The target was a DUF1877 domain-containing protein from Micromonosporaceae, and the binder was a helical minibinder of 91 residues.

Target sequence: MGMTFIGRRLSDDQLRALRDNPGLAPDLVYTRPVEPELDLDKSWHGIHFLLTGSAWETTPGAGESILGGRPIGPEGDYGPARLLDADTVRAVAAGLDAVDADTLRARFDPDAMTENTIYPMVWDGGDEEFNDYLLPYVDELRRFYRAAATTGQAVLVAVT

Starting binder sequence: ESIKERLERIIERYEREHGPISDDEFEEAYLELLMAAFMRLMNRFREHGERGYRRADGMNPEEFEEFLESHLPPEELDEILDAFEERLDRR

Structure prediction before any mutation:
């Protein structure tokens, strides 16, 4: 049980197929046998808060990495999948490359995250939650968007 | 009736078949349900070019629940709760 953030890059053929038939979105990102290329576990909401300062609002660049993109396809259990086109992916990747660990650490505020109902509401662990959980997943997120930007690809993301 | 009260009834039915759950497990289910409902509401606001979901910043879970109840049509809330019960039964 839990809300996990997943994502994958789309080949040109997959992107075309998805735009022609949005109903393919679940098959492309989370319906077996498809394996995700990015799995942030439950860290996505904490990361979004660190990148944006908001529980739910997006900001340009890095702040679109989690909750950005355009909804596409059917409603899933936790909203539809979201498509980030190649231009948006490049902007997100550049933004993620520009933010460093010291900046994210300065934004890590367990009391604020609890007050803003940041899922999964386990922030009272303090520095260990940042160092051992959030920061490694930020590194995974950065690598994922960098790879997609390097190949000029769109990405499809979802909470599942 | 509140989202929390409706969840209590779902959990009571679940417990009759699977045994009692802990208070921590209940709170996780409640948070997950609130988040599922909110993500649907957020999508609706964004589809209409609206930023009303920004008001949820700074809300505690009880305020969140009230916000959701005041903005989601009752039939959509019913759908979310039914889907949640189905997911719970598959666990």
């Amino acid at each position: 049980m839990g809300m996990t953030f997943i994502g994958r890059r789309l080949s040109d053929d997959q992107l075309r197929a998805l735009r022609d038939n949005p109903g393919l979105a679940p098959d492309l990102v989370y319906t077996r046998p498809v394996e995700p290329e990015l799995d942030l576990d439950k860290s996505w909401h904490g990361i979004h808060f660190l990148l944006t300062g908001s529980a739910w609002e997006t900001t340009p660049g890095a702040g679109e990495s989690i909750l950005g993109g355009r909804p596409i396809g059917p409603e899933g259990d936790y909203g539809p999948a979201r498509l980030l086109d190649a231009d948006t992916v490049r902007a997100v990747a550049a933004g993620l490359d520009a933010v460093d660990a010291d900046t994210l650490r300065a934004r890590f505020d367990p009391d604020a995250m609890t007050e803003n109902t940041i899922y999964p509401m386990v922030w009272d662990g303090g520095d260990e939650e940042f160092n051992d959980y959030l920061l490694p997943y930020v590194d995974e997120l950065r690598r994922f968007y960098r790879a997609a930007a390097t190949t000029g690809q769109a990405v499809l993301v979802a909470v599942t | 009736e509140s989202i929390k009260e409706r969840l209590e009834r779902i959990i009571e039915r679940y417990e009759r078949e699977h045994g009692p759950i802990s208070d921590d497990e209940f709170e996780e289910a409640y948070l997950e349900l609130l988040m599922a409902a909110f993500m649907r509401l957020m999508n609706r606001f964004r589809e209409h070019g609206e930023r009303g979901y920004r008001r949820a910043d700074g809300m505690n879970p009880e305020e969140f629940e009230e916000f959701l109840e005041s903005h989601l049509p009752p039939e959509e809330l019913d759908e979310i709760l039914d889907a949640f019960e189905e997911r719970l039964d598959r666990r």

The site consisted mostly of loops, presenting the target's Trp56, Tyr78 and Tyr119, its Met1, Met3 and Met121, and its acidic Glu57, Glu75 and Asp77. The binder laid its second helix across this surface, with further contacts from the following loop, the third helix and the C-terminal end. All structures and effects here were computed, by comparing predicted interfaces, and none was measured. Each variant was built on and compared with the best design so far, called the reference. Mutations always refer to the binder.

Carrying Met42Asp, Asp57Glu and Gly58Ala, the binder was predicted to interact far more weakly than the starting reference. No reliable pose emerged, so only the old contacts offer clues. The binder's Met42 had rested on target Trp56, its Asp57 had hydrogen-bonded to target Ser54 and the Ala55 backbone, and its Gly58 backbone had bonded to target Asn116. A charge against the tryptophan or a distorted loop could each have been costly.

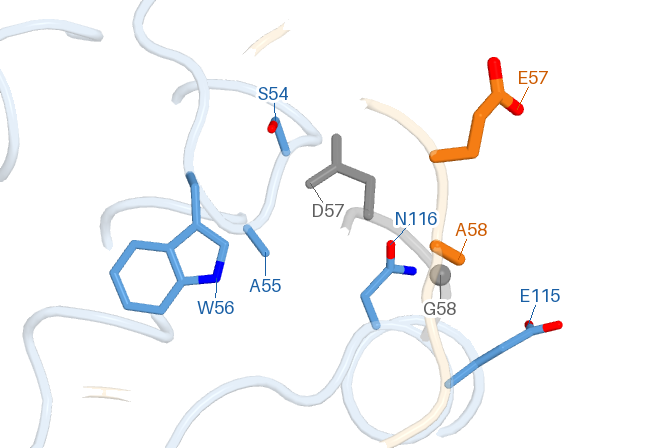
Asp57Glu and Gly58Ala near target Ser54, Ala55 and Asn116, with old side chains gray, new ones orange and target residues blue. Each close-up shows one of several predicted models, with close polar atoms joined by dashes; the description keeps to bonds found in a majority of the models.

When Glu32Ile, Arg46Tyr and Asp57Ile were introduced, predicted binding was greatly weakened, and the binder could not be placed with confidence. Its Glu32 had lain against target Met1, Met3 and Tyr78, hydrogen-bonding to the tyrosine, while its Arg46 had bonded to the backbone of target Leu67. Isoleucine has no polar side-chain atoms, so it could not have kept the bonds at either 32 or 57.

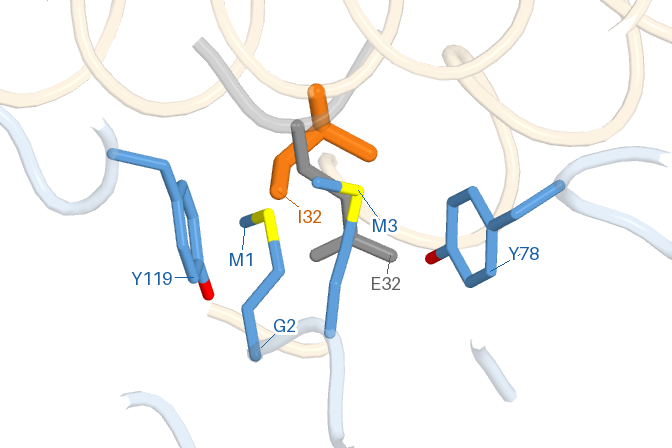
Glu32Ile beside target Met1, Met3 and Tyr78.

Arg46Met, Ala56Met, Asp57Tyr and Arg91Met were evaluated together, and the prediction was strongly unfavorable, again without a dependable pose. The binder's Ala56 had only grazed target Trp56, and its Arg91 had touched target Met1. The small, hydrogen-bonding Asp57 had now been replaced in three poor variants, which made it a suspect, although it never changed alone.

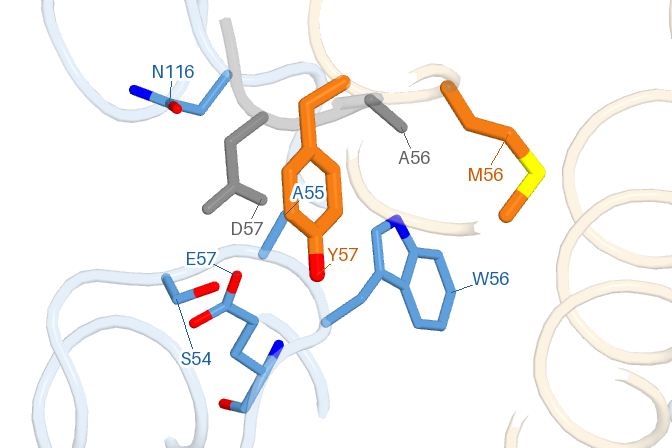
Asp57Tyr and Ala56Met near target Ser54, Ala55 and Trp56.

A binder with Phe38Val, Asn43Lys and Arg91Trp underperformed the reference in predicted binding. Its Lys43 stayed against target Pro71 and Pro80 and added a salt bridge to target Glu75, while its Trp91 still met target Met1. Its Val38 still reached target Trp56, but may have covered that broad ring less well than phenylalanine. An added salt bridge evidently did not guarantee a better design.

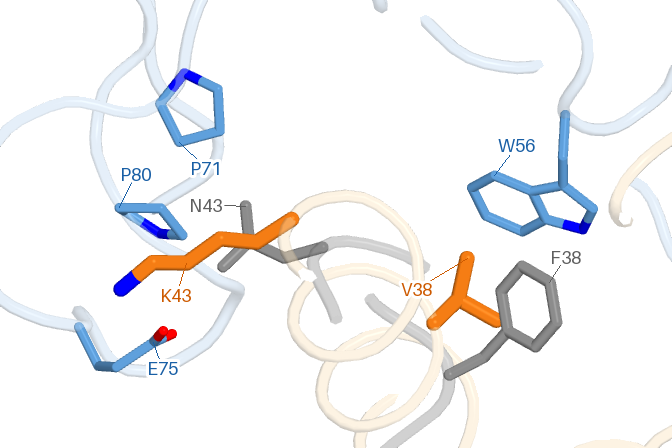
Asn43Lys and Phe38Val with target Trp56, Pro71, Glu75 and Pro80.

The combination of Glu32Lys, Arg40Gln, Arg46Lys and Asn60Lys gave a large predicted loss of affinity and no trustworthy pose. The binder's Arg40 had lain against target Glu75, and its Asn60 had skimmed target Glu115 and Thr117. Lysine at 32 reversed the charge and could not accept a hydrogen bond from target Tyr78, a plausible contributor to the loss.

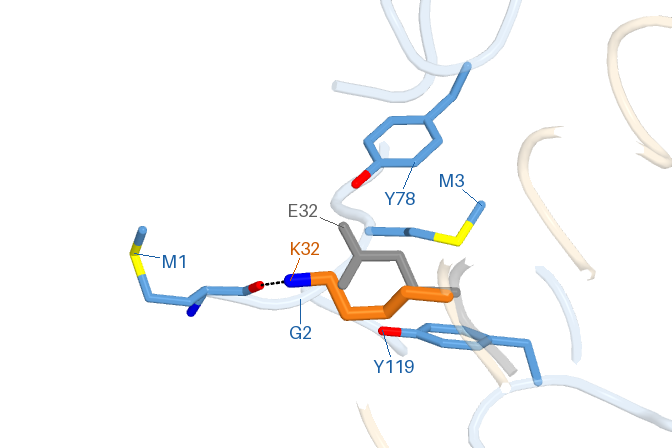
Glu32Lys beside target Met1, Met3 and Tyr78.

Modeling suggested that, with Leu31Val, Phe38Tyr, Met39Phe and Asp89Trp, the binder gained affinity, and this variant became the reference. Where its Met39 had touched target Tyr78 and Val159, Phe39 lay against target Trp56, Tyr78 and Gly79; a flat ring probably suited these aromatic neighbors. The binder's Tyr38 stayed on target Trp56, and its Val31 exchanged target Pro120 for Thr117 while keeping Tyr119 and Met121. Position 89 made no lasting contact before or after. Elsewhere, the binder's Glu28 reached target Lys42 and its Asp24 reached target Val122. No single mutation could be credited.

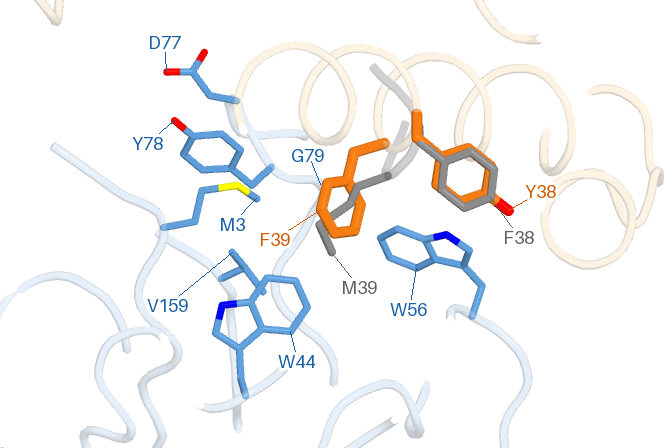
Met39Phe and Phe38Tyr among target Trp56, Tyr78, Gly79 and Val159.

Carrying Glu32Ala, Leu34Ser, Tyr53His and Arg91Tyr, the binder formed a much weaker predicted interaction, and its pose shifted. Its Ala32 still touched target Tyr78 but lost the hydrogen bond and the contact with target Met3. The binder's Ser34 now met target Trp56, Tyr91 left target Met1, and His53, like the tyrosine it replaced in this reference, had no stable partner. Shortening residue 32 may have removed an anchor for the helix.

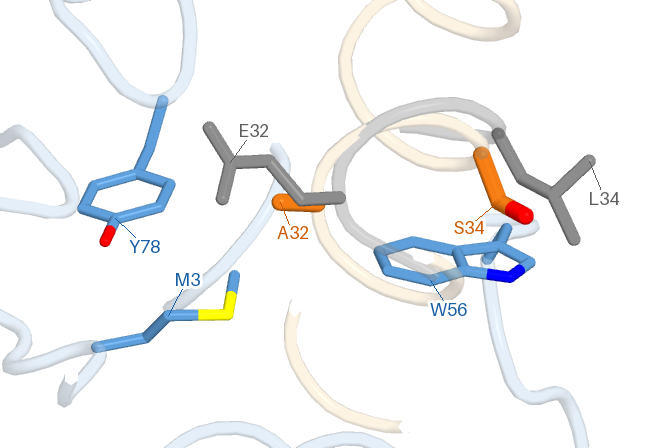
Glu32Ala and Leu34Ser near target Met3, Trp56 and Tyr78, with the old binder laid onto the new pose.

When Glu28Asp and Pro61Ala were introduced, modeled binding fell sharply. The binder's Glu28 had formed a salt bridge with target Lys42, hydrogen-bonded to target Tyr119 and rested on target Pro120. Aspartate has the same charge but is one carbon shorter, and it merely brushed the proline, suggesting that reach mattered. Binder residue 61 also traded target Met121 for Thr117.

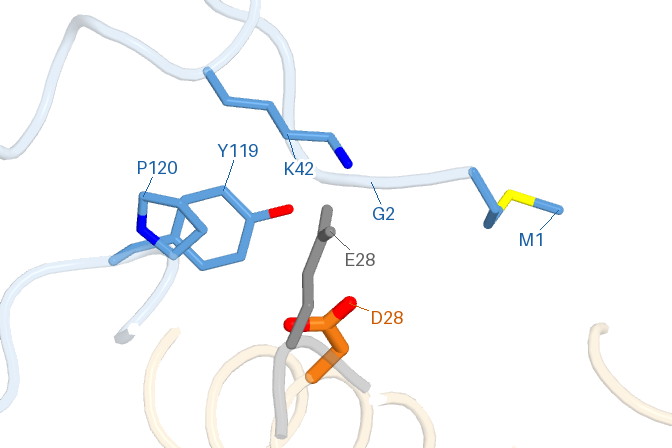
Glu28Asp near target Lys42, Tyr119 and Pro120.

Phe64Tyr and Arg87Tyr were assessed as a pair, and the computed effect was strongly unfavorable. The binder's Tyr64 remained on target Thr117 and added a hydrogen bond to target Trp56, although its Asn60 lost a backbone bond to that threonine. Its Arg87 had formed a salt bridge with target Asp77 and a hydrogen bond with target Tyr78, whereas Tyr87 touched only target Met1. Losing that charged link was a likely cost.

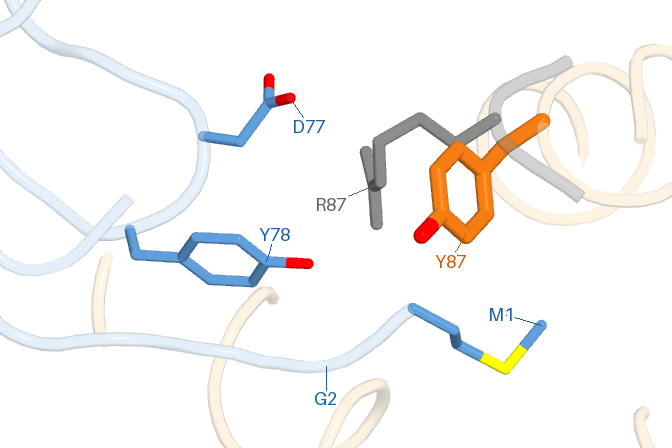
Arg87Tyr near target Met1, Asp77 and Tyr78.

A binder with Arg46Tyr and Asn60His roughly matched the reference in predicted binding, and neither mutation was kept. Its Tyr46 stayed on target Pro71 without the salt bridge that arginine had made to target Glu75. Its His60 lost the bond to target Thr117 but preserved the backbone-to-backbone bond with target Glu115, which needs no particular side chain. Both positions seemed tolerant here, though new contacts from the binder's Phe39 may have offset a loss.

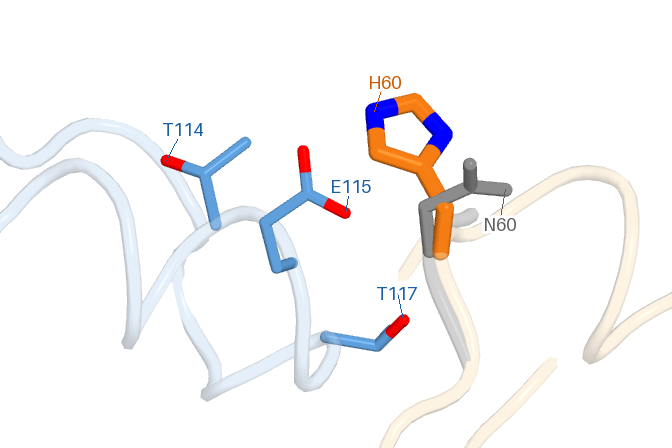
Asn60His beside target Thr114, Glu115 and Thr117.

The pairing of Glu27Leu and Tyr53Ser gave a predicted affinity gain and became the new reference. The binder's Glu27 had hardly reached target Met121, whereas Leu27 settled against it, a natural match of nonpolar side chains. Its small Ser53 hydrogen-bonded to target Glu57, which the tyrosine had no longer been holding, and its Arg54 gained a backbone bond to the same glutamate. Either mutation, or both, could have helped.

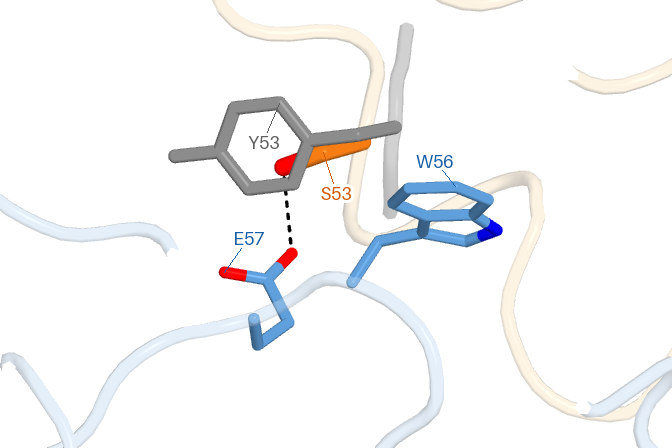
Tyr53Ser beside target Trp56 and Glu57.

Modeling suggested that, with Asp24Leu, Leu27Glu, Glu28Asp and Arg87Gln, the binder lost affinity. None of the new residues held a steady contact. The binder gave up target Val122 at position 24, Met121 at 27, Lys42, Tyr119 and Pro120 at 28, and Asp77 and Tyr78 at 87. Removing its Asp24 from the vicinity of the like-charged target Asp124 apparently did not compensate.

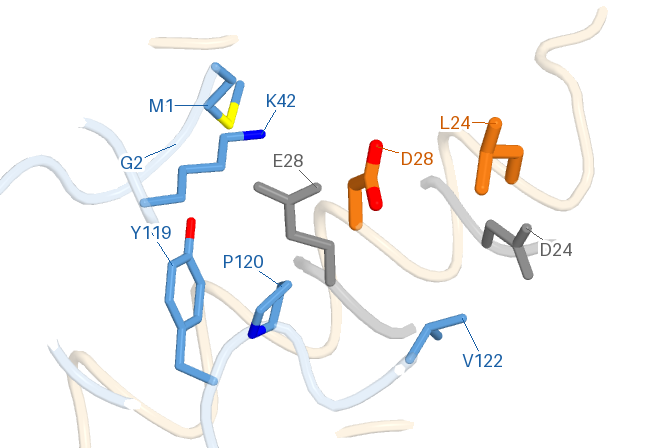
Glu28Asp and Asp24Leu near target Lys42, Tyr119, Pro120 and Val122.

Carrying Ala29Val, Glu32Ile and Arg87His, the binder had a far weaker predicted interaction, with no convincing pose. Its Ala29 had been only marginally in contact with target Met1. Its Glu32 and Arg87, however, had both hydrogen-bonded to target Tyr78, so changing them together probably loosened its hold on that residue.

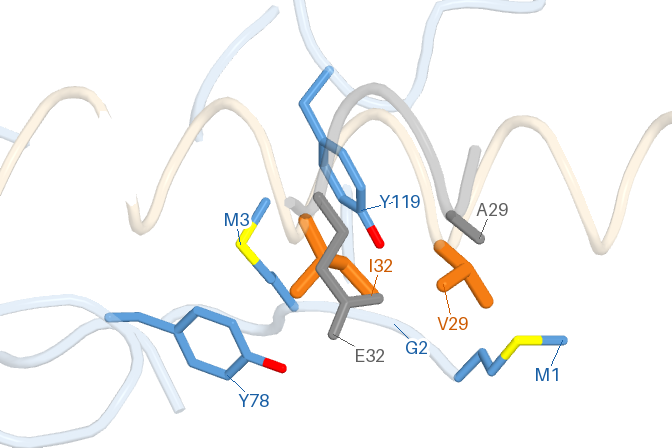
Glu32Ile and Ala29Val near target Met1, Met3 and Tyr78, with the variant laid onto the earlier design's pose.

When Tyr38Phe, Arg46Glu, Asp57Glu and Arg87Lys were introduced, predicted binding was greatly weakened. The contacts at these positions did not explain why. The binder's Phe38 and Glu46 stayed on target Trp56 and Pro71 respectively, its Lys87 kept the bonds to target Asp77 and Tyr78, and its Glu57 touched more of the target loop from Ser54 to Glu57. Farther away, binder residues 24 and 27 lost target Val122 and Met121, hinting at a subtly changed fit.

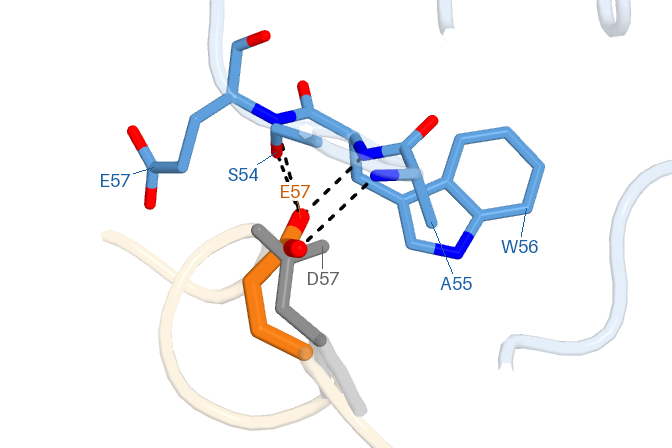
Asp57Glu against target Ser54, Ala55, Trp56 and Glu57.

Met35Thr, Arg54Lys and Met59Leu were evaluated together, and the prediction was favorable, so this variant became the reference. The binder's Thr35 kept target Met3 and Trp56 but gave up the methionine's contacts with target Trp44, His45 and Tyr119. Its Lys54 and Leu59 retained their backbone bonds to target Glu57 and Thr117 respectively. Its Ser53 now also touched target Trp56 and its Pro61 reached target Thr117, while its Gly58 let go of target Asn116. A smaller residue at 35 may have let the binder seat better, but the contacts gave no clear explanation.

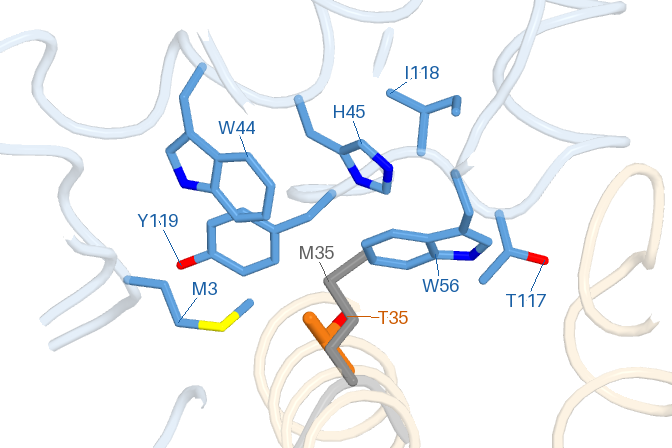
Met35Thr among target Met3, Trp44, His45, Trp56 and Tyr119.

A binder with Val31Pro, Asn60Leu, Pro61Glu and Arg87Leu fell far short of the reference in predicted binding. Its Pro31 exchanged target Thr117 for Pro120, and proline, lacking a backbone NH, may have strained the helix. Its Leu60 and Glu61 only skimmed target Glu115 and Thr117, giving up the earlier backbone bonds and packing there. Its Leu87 lost target Asp77 and Tyr78, so several parts of the interface suffered at once.

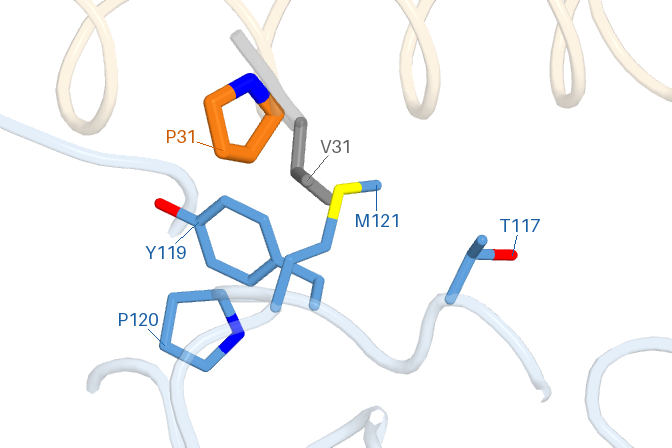
Val31Pro near target Thr117, Tyr119, Pro120 and Met121.

The set of Glu28Trp, Glu32Trp and Arg91Trp gave a large predicted affinity loss. The binder's Trp28 lay on target Met1 and Gly2, abandoning the bonds to target Lys42 and Tyr119. Its Trp32 spread over target Gly2, Met3, Tyr78 and Tyr119 without the hydrogen bond to Tyr78, and its Trp91 stayed on target Met1. Its Phe39 also lost target Trp56. Bulk appeared to be a poor substitute for well-placed carboxylates.

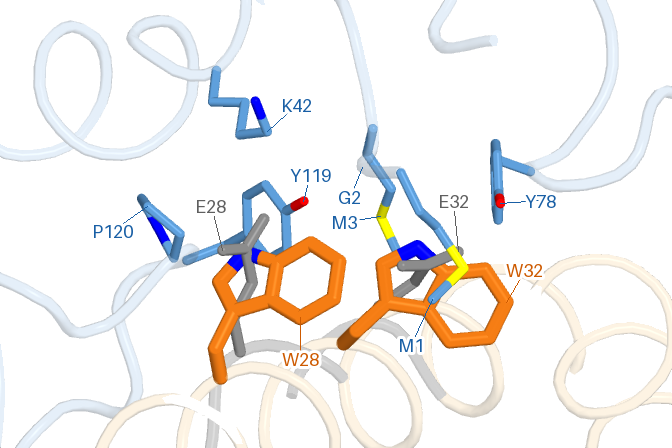
Glu32Trp and Glu28Trp near target Gly2, Met3, Lys42, Tyr78 and Tyr119.

Modeling suggested that, with Glu32Lys, Phe39Tyr, Leu59Ile and Phe64Leu, the binder lost much of its affinity, and its placement became uncertain. Its Phe39 had sat against target Trp56, Tyr78 and Gly79, its Leu59 backbone had bonded to target Thr117, and its Phe64 had covered target Trp56 and Thr117. An added hydroxyl at 39 might have been awkward, but the simultaneous loss of the binder's Glu32 prevented any separate judgment.

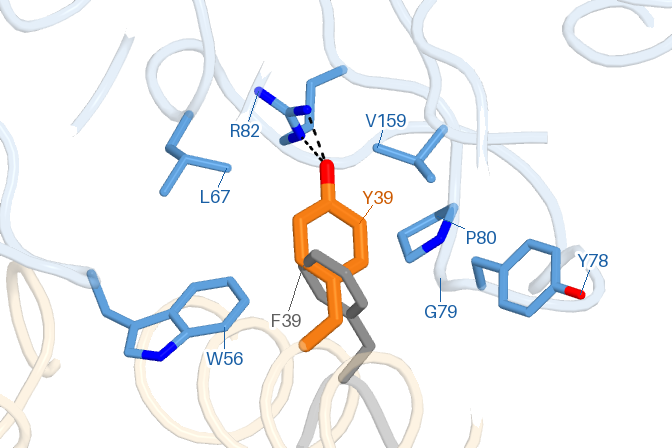
Phe39Tyr among target Trp56, Tyr78 and Gly79.

The best design overall carried Glu27Leu, Leu31Val, Met35Thr, Phe38Tyr, Met39Phe, Tyr53Ser, Arg54Lys, Met59Leu and Asp89Trp. It was predicted to bind far better than the start, with a confidently modeled interface.

Final binder sequence: ESIKERLERIIERYEREHGPISDDEFLEAYVELLTAAYFRLMNRFREHGERGSKRADGLNPEEFEEFLESHLPPEELDEILDAFEERLWRR

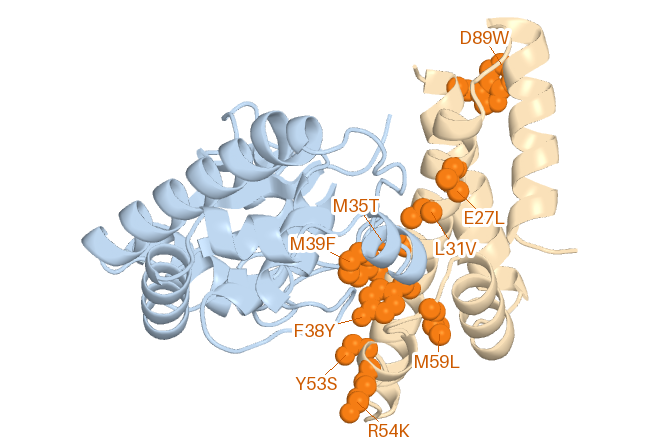
The whole final complex, with the target pale blue, the binder pale orange and side chains that differ from the start as orange spheres.

The predictions favored a nonpolar core held by precisely placed polar groups, with the caveat that mutations were always tried in combination. The core used aromatic binder residues at 38, 39 and 64 around target Trp56, a compact threonine at 35, and leucine at 27 and valine at 31 against target Met121. Around it, the predictions favored the binder's Glu28 for target Lys42 and Tyr119, its Glu32 for target Tyr78, and its Arg87 for target Asp77 and Tyr78. In the binder's loop, they favored Ser53 for target Glu57, Asp57 for target Ser54 and the adjoining backbone, and preserved backbone bonds from 59 and 60 to target Thr117 and Glu115.

Every variant that replaced the binder's Glu28, Glu32, Asp57 or Arg87 was predicted to bind more weakly, even when the replacement kept the charge. The predictions therefore argued against changing the length or chemistry of these side chains, against proline in the contacting helix, and against adding bulk at the expense of hydrogen bonds.